Designing an antibody Fv against a bacterial cold-shock domain

An exposed phenylalanine, set among other aromatic rings and flanked by charged side chains, marks the site on this target, a bacterial cold-shock domain (CSD) containing protein. Every structure and every shift in binding described here is computed rather than measured.

Target sequence: MNQGTIKRIFRDKGFGFIAADDGREVFFHRSELIGVEMEALSEGDSLTFEVIKGQKGPQAAKIKKT

Starting Fv: VH: QVQLQQSGAEVKKPGSSVKVSCKASGGTDDFVAISWVRQAPGQGLEWMGGIFPFLGETNYAQKFQGRVTITADESTSTAYMELSSLRSEDTAVYYCAQNFFPGSYGQYWGKGTLVTVSS VL: SYVLTQPPSASGTPGQRVAISCSGSNSNSRKLAAHWYQQLPGAAPKLLIYSNDFTESGVPDRFSGSNSGTSASLAISRLQSEDEADYYCAAYDLRLDVIVFGGGTKVTVL

Numbering runs sequentially along each chain, and binder residues are always marked heavy or light. At the start, heavy Phe31, Phe54, Leu55, Phe100 and Phe101 cover the target's Phe10, Phe15, Phe17 and Phe27. The light chain meets the target's Asp22 to Glu25 and the stretch from Val51 to Pro58. Each candidate is compared with the reference, the best design so far.

Is the heavy F100Y candidate predicted to be a better binder than the reference?

Result: No, it is about equal, and the reference stands. Heavy Phe100, in CDR-H3, lies against target Phe27 and Lys56. Tyrosine keeps only the lysine contact, so the added hydroxyl appears to offer nothing useful.

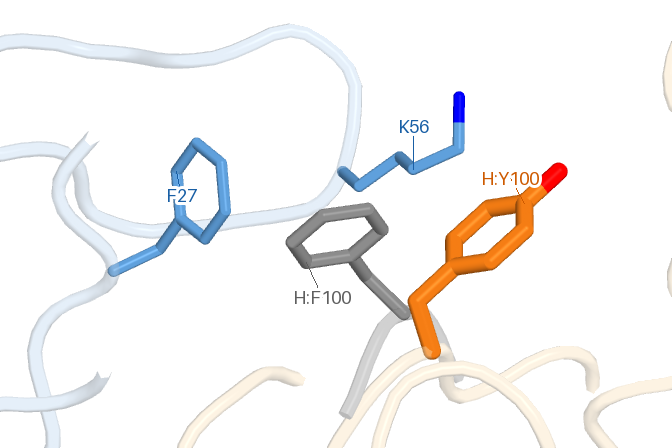
Heavy F100Y, with the old side chain gray, the new one orange, and target Phe27 and Lys56 blue. Each close-up shows one of several predicted models, with close polar atoms joined by dashes; some don't hold up in repeat predictions, and the text doesn't count them.

How does heavy F100L compare with the reference?

Result: It is predicted to underperform and is dropped. Leucine holds neither target Phe27 nor Lys56, and neighbouring heavy Phe101 loses target Phe17 and Phe27. New contacts from heavy Val32, Pro102 and Tyr105 do not compensate. Since tyrosine is tolerated, this position seems to prefer an aromatic ring.

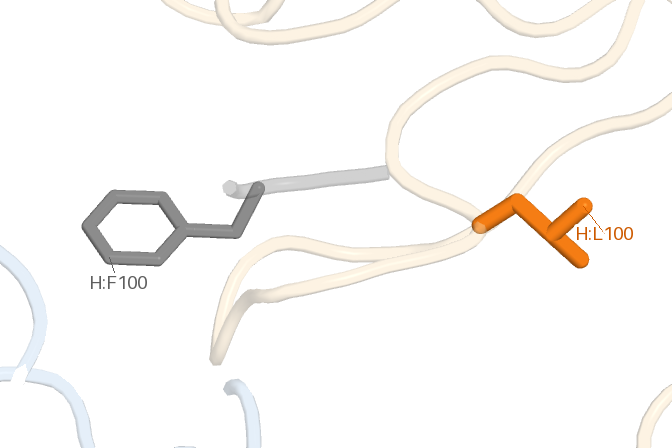
Heavy F100L, with the old binder laid onto the new pose and no target residue near enough to draw.

Does heavy F54I raise, lower or preserve predicted binding?

Result: It preserves it, leaving the reference unchanged. Heavy Phe54, in CDR-H2, rests on target Lys13 and Phe15, whereas isoleucine only grazes the lysine. The ring's packing here appears dispensable.

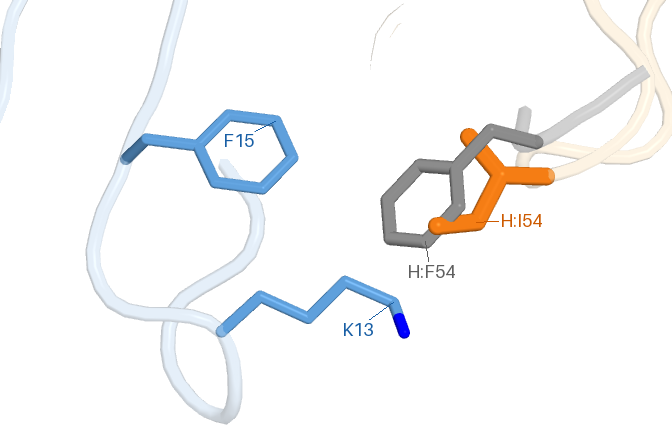
Heavy F54I beside target Lys13 and Phe15.

Is heavy Y105W bad news for binding?

Result: No, the prediction is good news, and this candidate becomes the reference. Heavy Tyr105, in CDR-H3, only brushes target Lys56 and Gly57, while tryptophan settles against target Lys53, Gly57 and Pro58. Its broader ring plausibly covers the glycine backbone and proline better.

Heavy Ser104 also gains a hydrogen bond to the backbone of target Lys56, and light Glu56 a salt bridge to target Lys53. Some packing elsewhere is lost, including heavy Leu55 on target Phe10, so the benefit may involve a wider adjustment of the interface.

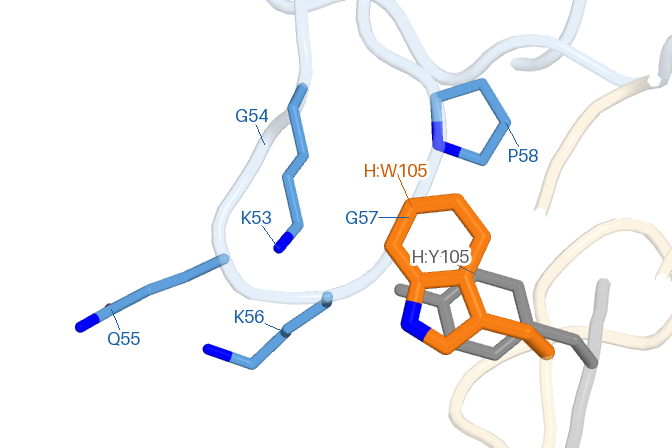
Heavy Y105W with the target stretch from Lys53 to Pro58.

Is there any binding penalty from light L32F?

Result: None; the model gives it a bonus, and it joins heavy Y105W in the reference. Light Leu32, in CDR-L1, skims target Asp22, and phenylalanine skims both Asp22 and Gly23. Meanwhile light Tyr92 loses a hydrogen bond to target Glu25. These contacts do not explain the gain.

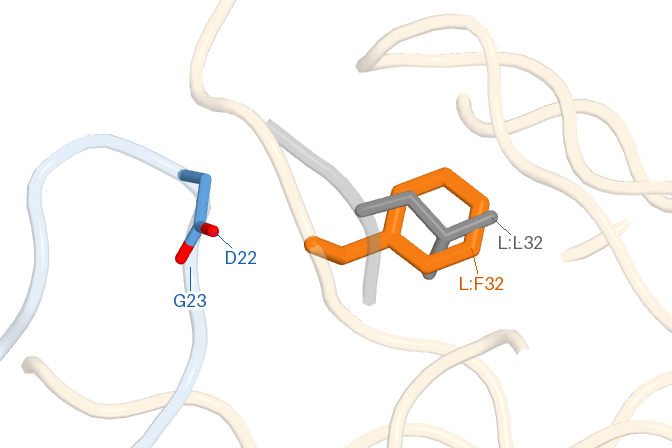
Light L32F near target Asp22 and Gly23.

Would one expect the light A33K candidate to bind less well than the reference?

Result: Yes, far weaker binding is predicted, and alanine stays. Light Ala33, in CDR-L1, sits against target Arg24. Lysine reaches target Asp22 and forms a salt bridge, but also brings its positive charge close to that arginine. Heavy Asp29 loses its salt bridge to target Lys56, and light Leu94 its backbone hydrogen bond to target Lys7. Crowding, repulsion or both could be responsible.

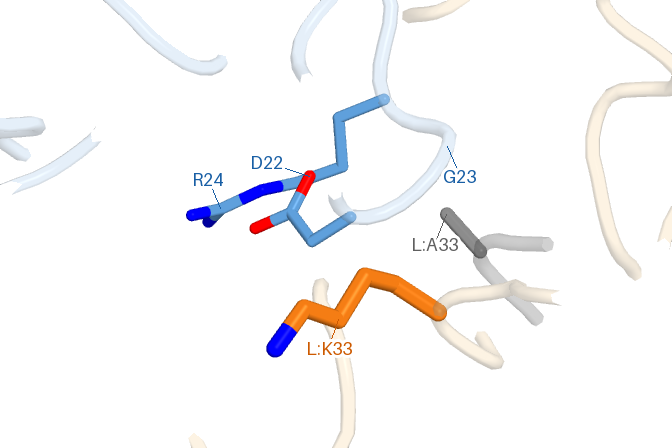
Light A33K with target Asp22, Gly23 and Arg24.

Does light T55Q make a better binder than the reference?

Result: No, predicted binding is about equal, and threonine is retained. This CDR-L2 position hydrogen bonds to target Lys53 through its backbone, as glutamine also does, which may explain why the swap matters little. A new contact between heavy Pro102 and target Glu25 brings no evident benefit.

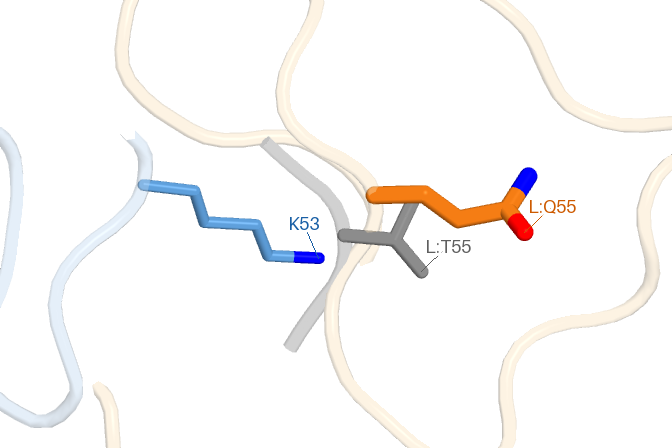
Light T55Q beside target Lys53.

How does light A33L fare against the reference?

Result: It is predicted to underperform by a wide margin and is discarded. Leucine lies against target Arg24 as alanine does, so the contacts alone do not explain the drop. Because leucine is uncharged, bulk now looks a likelier shared cause than repulsion.

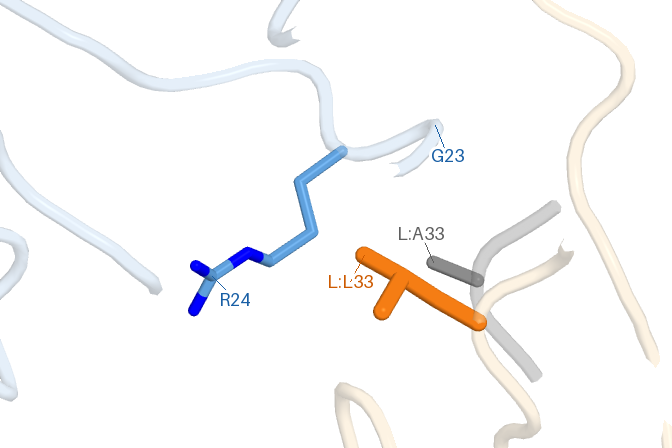
Light A33L with target Gly23 and Arg24.

With heavy F101L, does modelled binding rise, fall or hold?

Result: It holds, and the reference stays. Heavy Phe101, in CDR-H3, touches target Phe17, Glu25 and Pro58. Leucine keeps only Phe17, and heavy Trp105 slips off target Gly57 and Pro58. Hydrophobic contact with target Phe17 may be what this position chiefly supplies, though it is unclear why the losses cost so little.

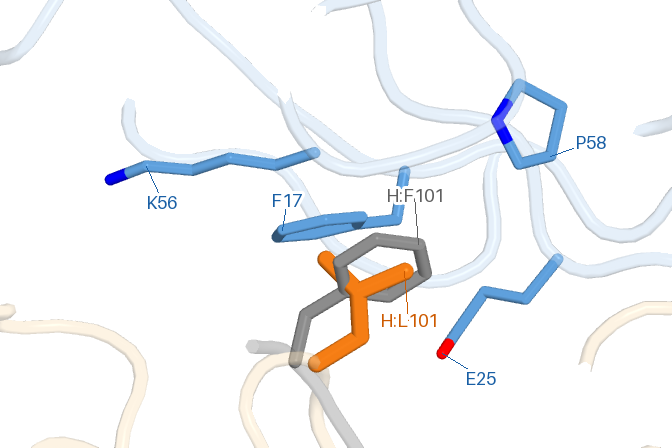
Heavy F101L among target Phe17, Glu25, Lys56 and Pro58.

Does light A33Q spell bad news for binding?

Result: Yes, the predicted loss is large, and alanine remains. Glutamine keeps the contact with target Arg24, leans on target Asp22 and hydrogen bonds to its backbone. Charged, hydrophobic and polar replacements all fare far worse, which suggests that there is room only for a small side chain, whatever bonds a larger one offers.

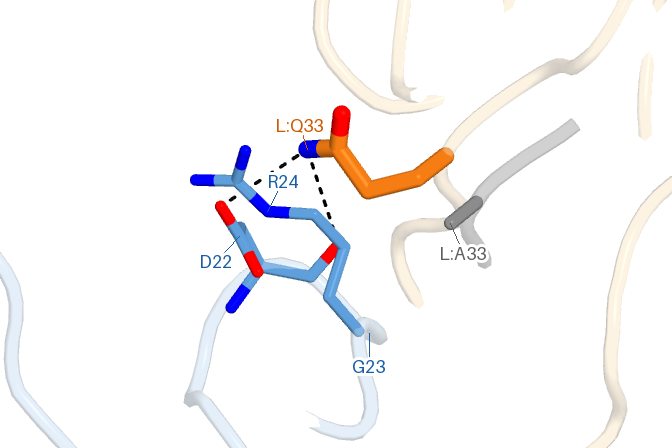
Light A33Q with target Asp22, Gly23 and Arg24.

Does heavy P102Y carry a binding penalty?

Result: No, it earns a predicted bonus and is carried into the reference. Heavy Pro102, in CDR-H3, makes glancing contact with target Arg8 and Glu25, and tyrosine just reaches Glu25. The contacts do not account for the improvement. Removing proline's backbone constraint might let the loop settle better, but that is conjecture.

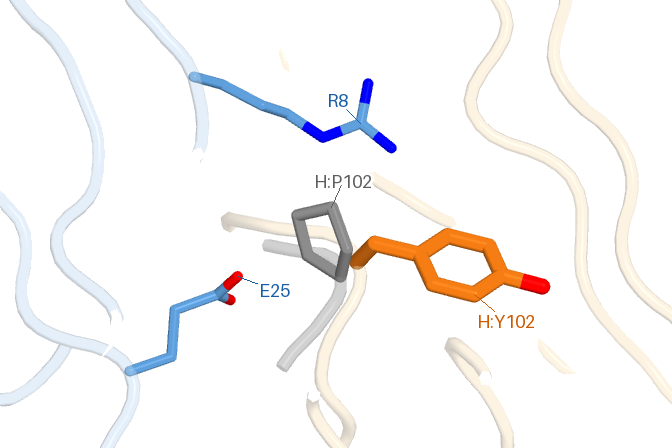
Heavy P102Y near target Arg8 and Glu25.

Should one anticipate weaker binding from heavy E57D?

Result: No, comparable binding is predicted, and glutamate stays. Both acids form a salt bridge from CDR-H2 to target Arg8. The long, flexible arginine can presumably meet a carboxylate at either reach.

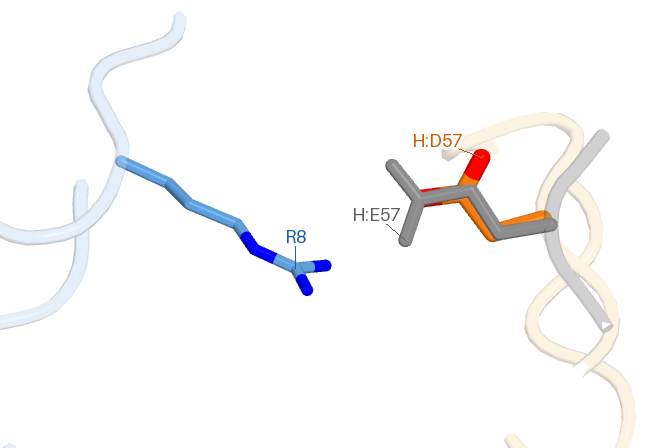
Heavy E57D beside target Arg8.

Is the light D53V candidate a better binder than the reference?

Result: No, it is predicted to bind far worse and is set aside. Light Asp53, in CDR-L2, only grazes target Arg24. Valine makes no lasting contact, and neighbouring light Phe54 loses target Ile52. So large a drop is hard to read from those contacts. Aspartate may offset the arginine's charge, or support a loop shape that branched valine disfavors.

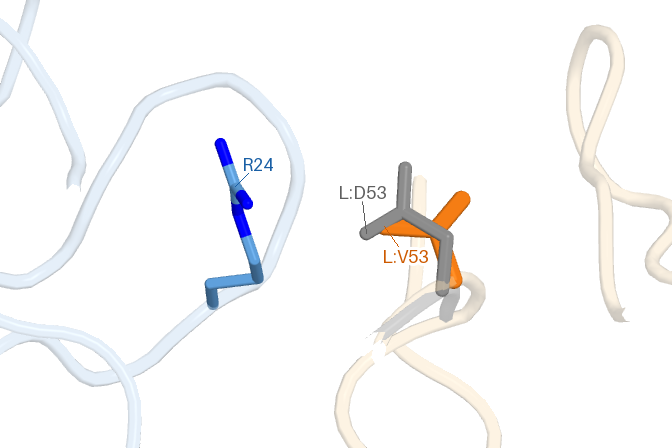
Light D53V near target Arg24.

How does light F54W measure up to the reference?

Result: It is expected to match it and is not adopted. Light Phe54, in CDR-L2, already covers target Val51, Ile52, Lys53 and Pro58. Tryptophan adds target Gly57, but light Tyr50 loses that same residue, while heavy Phe54 and Leu55 lose target Phe10 and Arg8, respectively. The larger ring seems merely to redistribute packing.

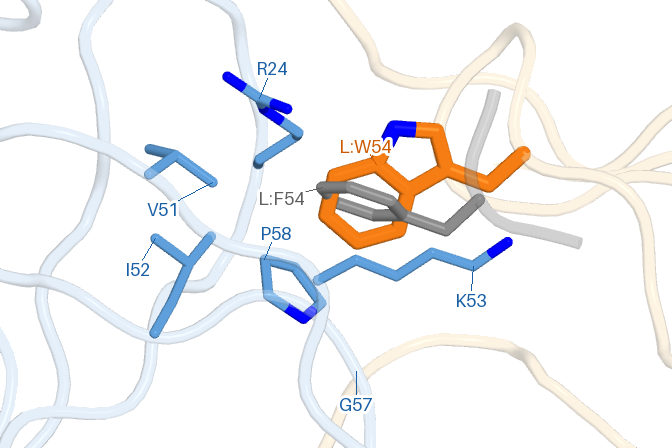
Light F54W with target Arg24, Val51, Ile52, Lys53, Gly57 and Pro58.

Does light Y92Q raise, lower or preserve computed binding?

Result: It lowers it, so tyrosine is kept. Light Tyr92, in CDR-L3, rests against target Glu25, whereas glutamine scarcely reaches target Lys7 and Glu25. Light Asp97 ends up near that glutamate's like charge, and heavy Phe54, heavy Leu55 and light Ser51 lose some packing. The ring may both supply contact and help keep the two acids apart.

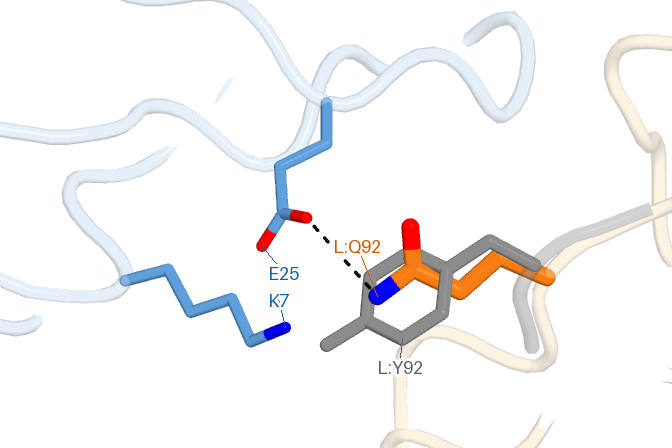
Light Y92Q with target Lys7 and Glu25.

The best design overall combines heavy P102Y/Y105W with light L32F. It is predicted to bind far better than the start, and its interface is modelled with confidence.

Final Fv: VH: QVQLQQSGAEVKKPGSSVKVSCKASGGTDDFVAISWVRQAPGQGLEWMGGIFPFLGETNYAQKFQGRVTITADESTSTAYMELSSLRSEDTAVYYCAQNFFYGSWGQYWGKGTLVTVSS VL: SYVLTQPPSASGTPGQRVAISCSGSNSNSRKFAAHWYQQLPGAAPKLLIYSNDFTESGVPDRFSGSNSGTSASLAISRLQSEDEADYYCAAYDLRLDVIVFGGGTKVTVL

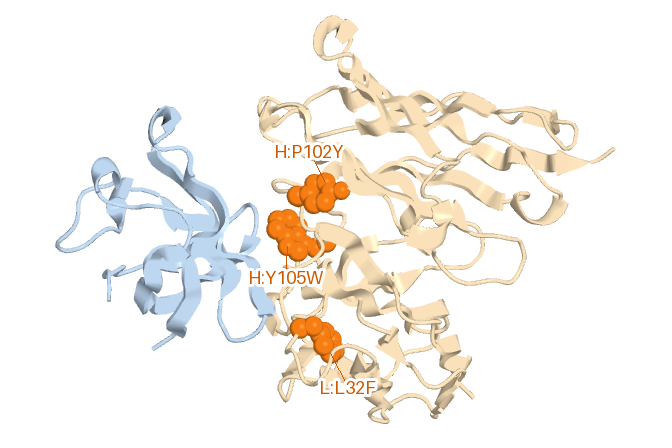
The whole final complex, with the target pale blue, the binder pale orange, and the side chains of heavy P102Y/Y105W and light L32F as orange spheres.

For this target, the predictions favor hydrophobic cover over the exposed phenylalanines, supplied here by heavy Phe31, Phe54, Leu55, Phe100 and Phe101. Heavy position 100 prefers an aromatic ring, while heavy 54 and 101 tolerate aliphatic side chains. The target's Val51 to Pro58 stretch suits the rings of heavy Trp105, light Tyr50 and light Phe54, with a backbone hydrogen bond from light position 55. Acids meet the basic residues: heavy Asp29 pairs with target Lys56, either acid at heavy 57 with target Arg8, and light Asp97 with target Lys7 and Arg8.

The predictions also favor light Tyr92 against target Glu25 and, for less clear reasons, heavy Tyr102 and light Phe32. They weigh against leucine at heavy 100 and glutamine at light 92. The strongest cautions lie beside target Arg24: avoid enlarging light Ala33 or trading light Asp53 for valine.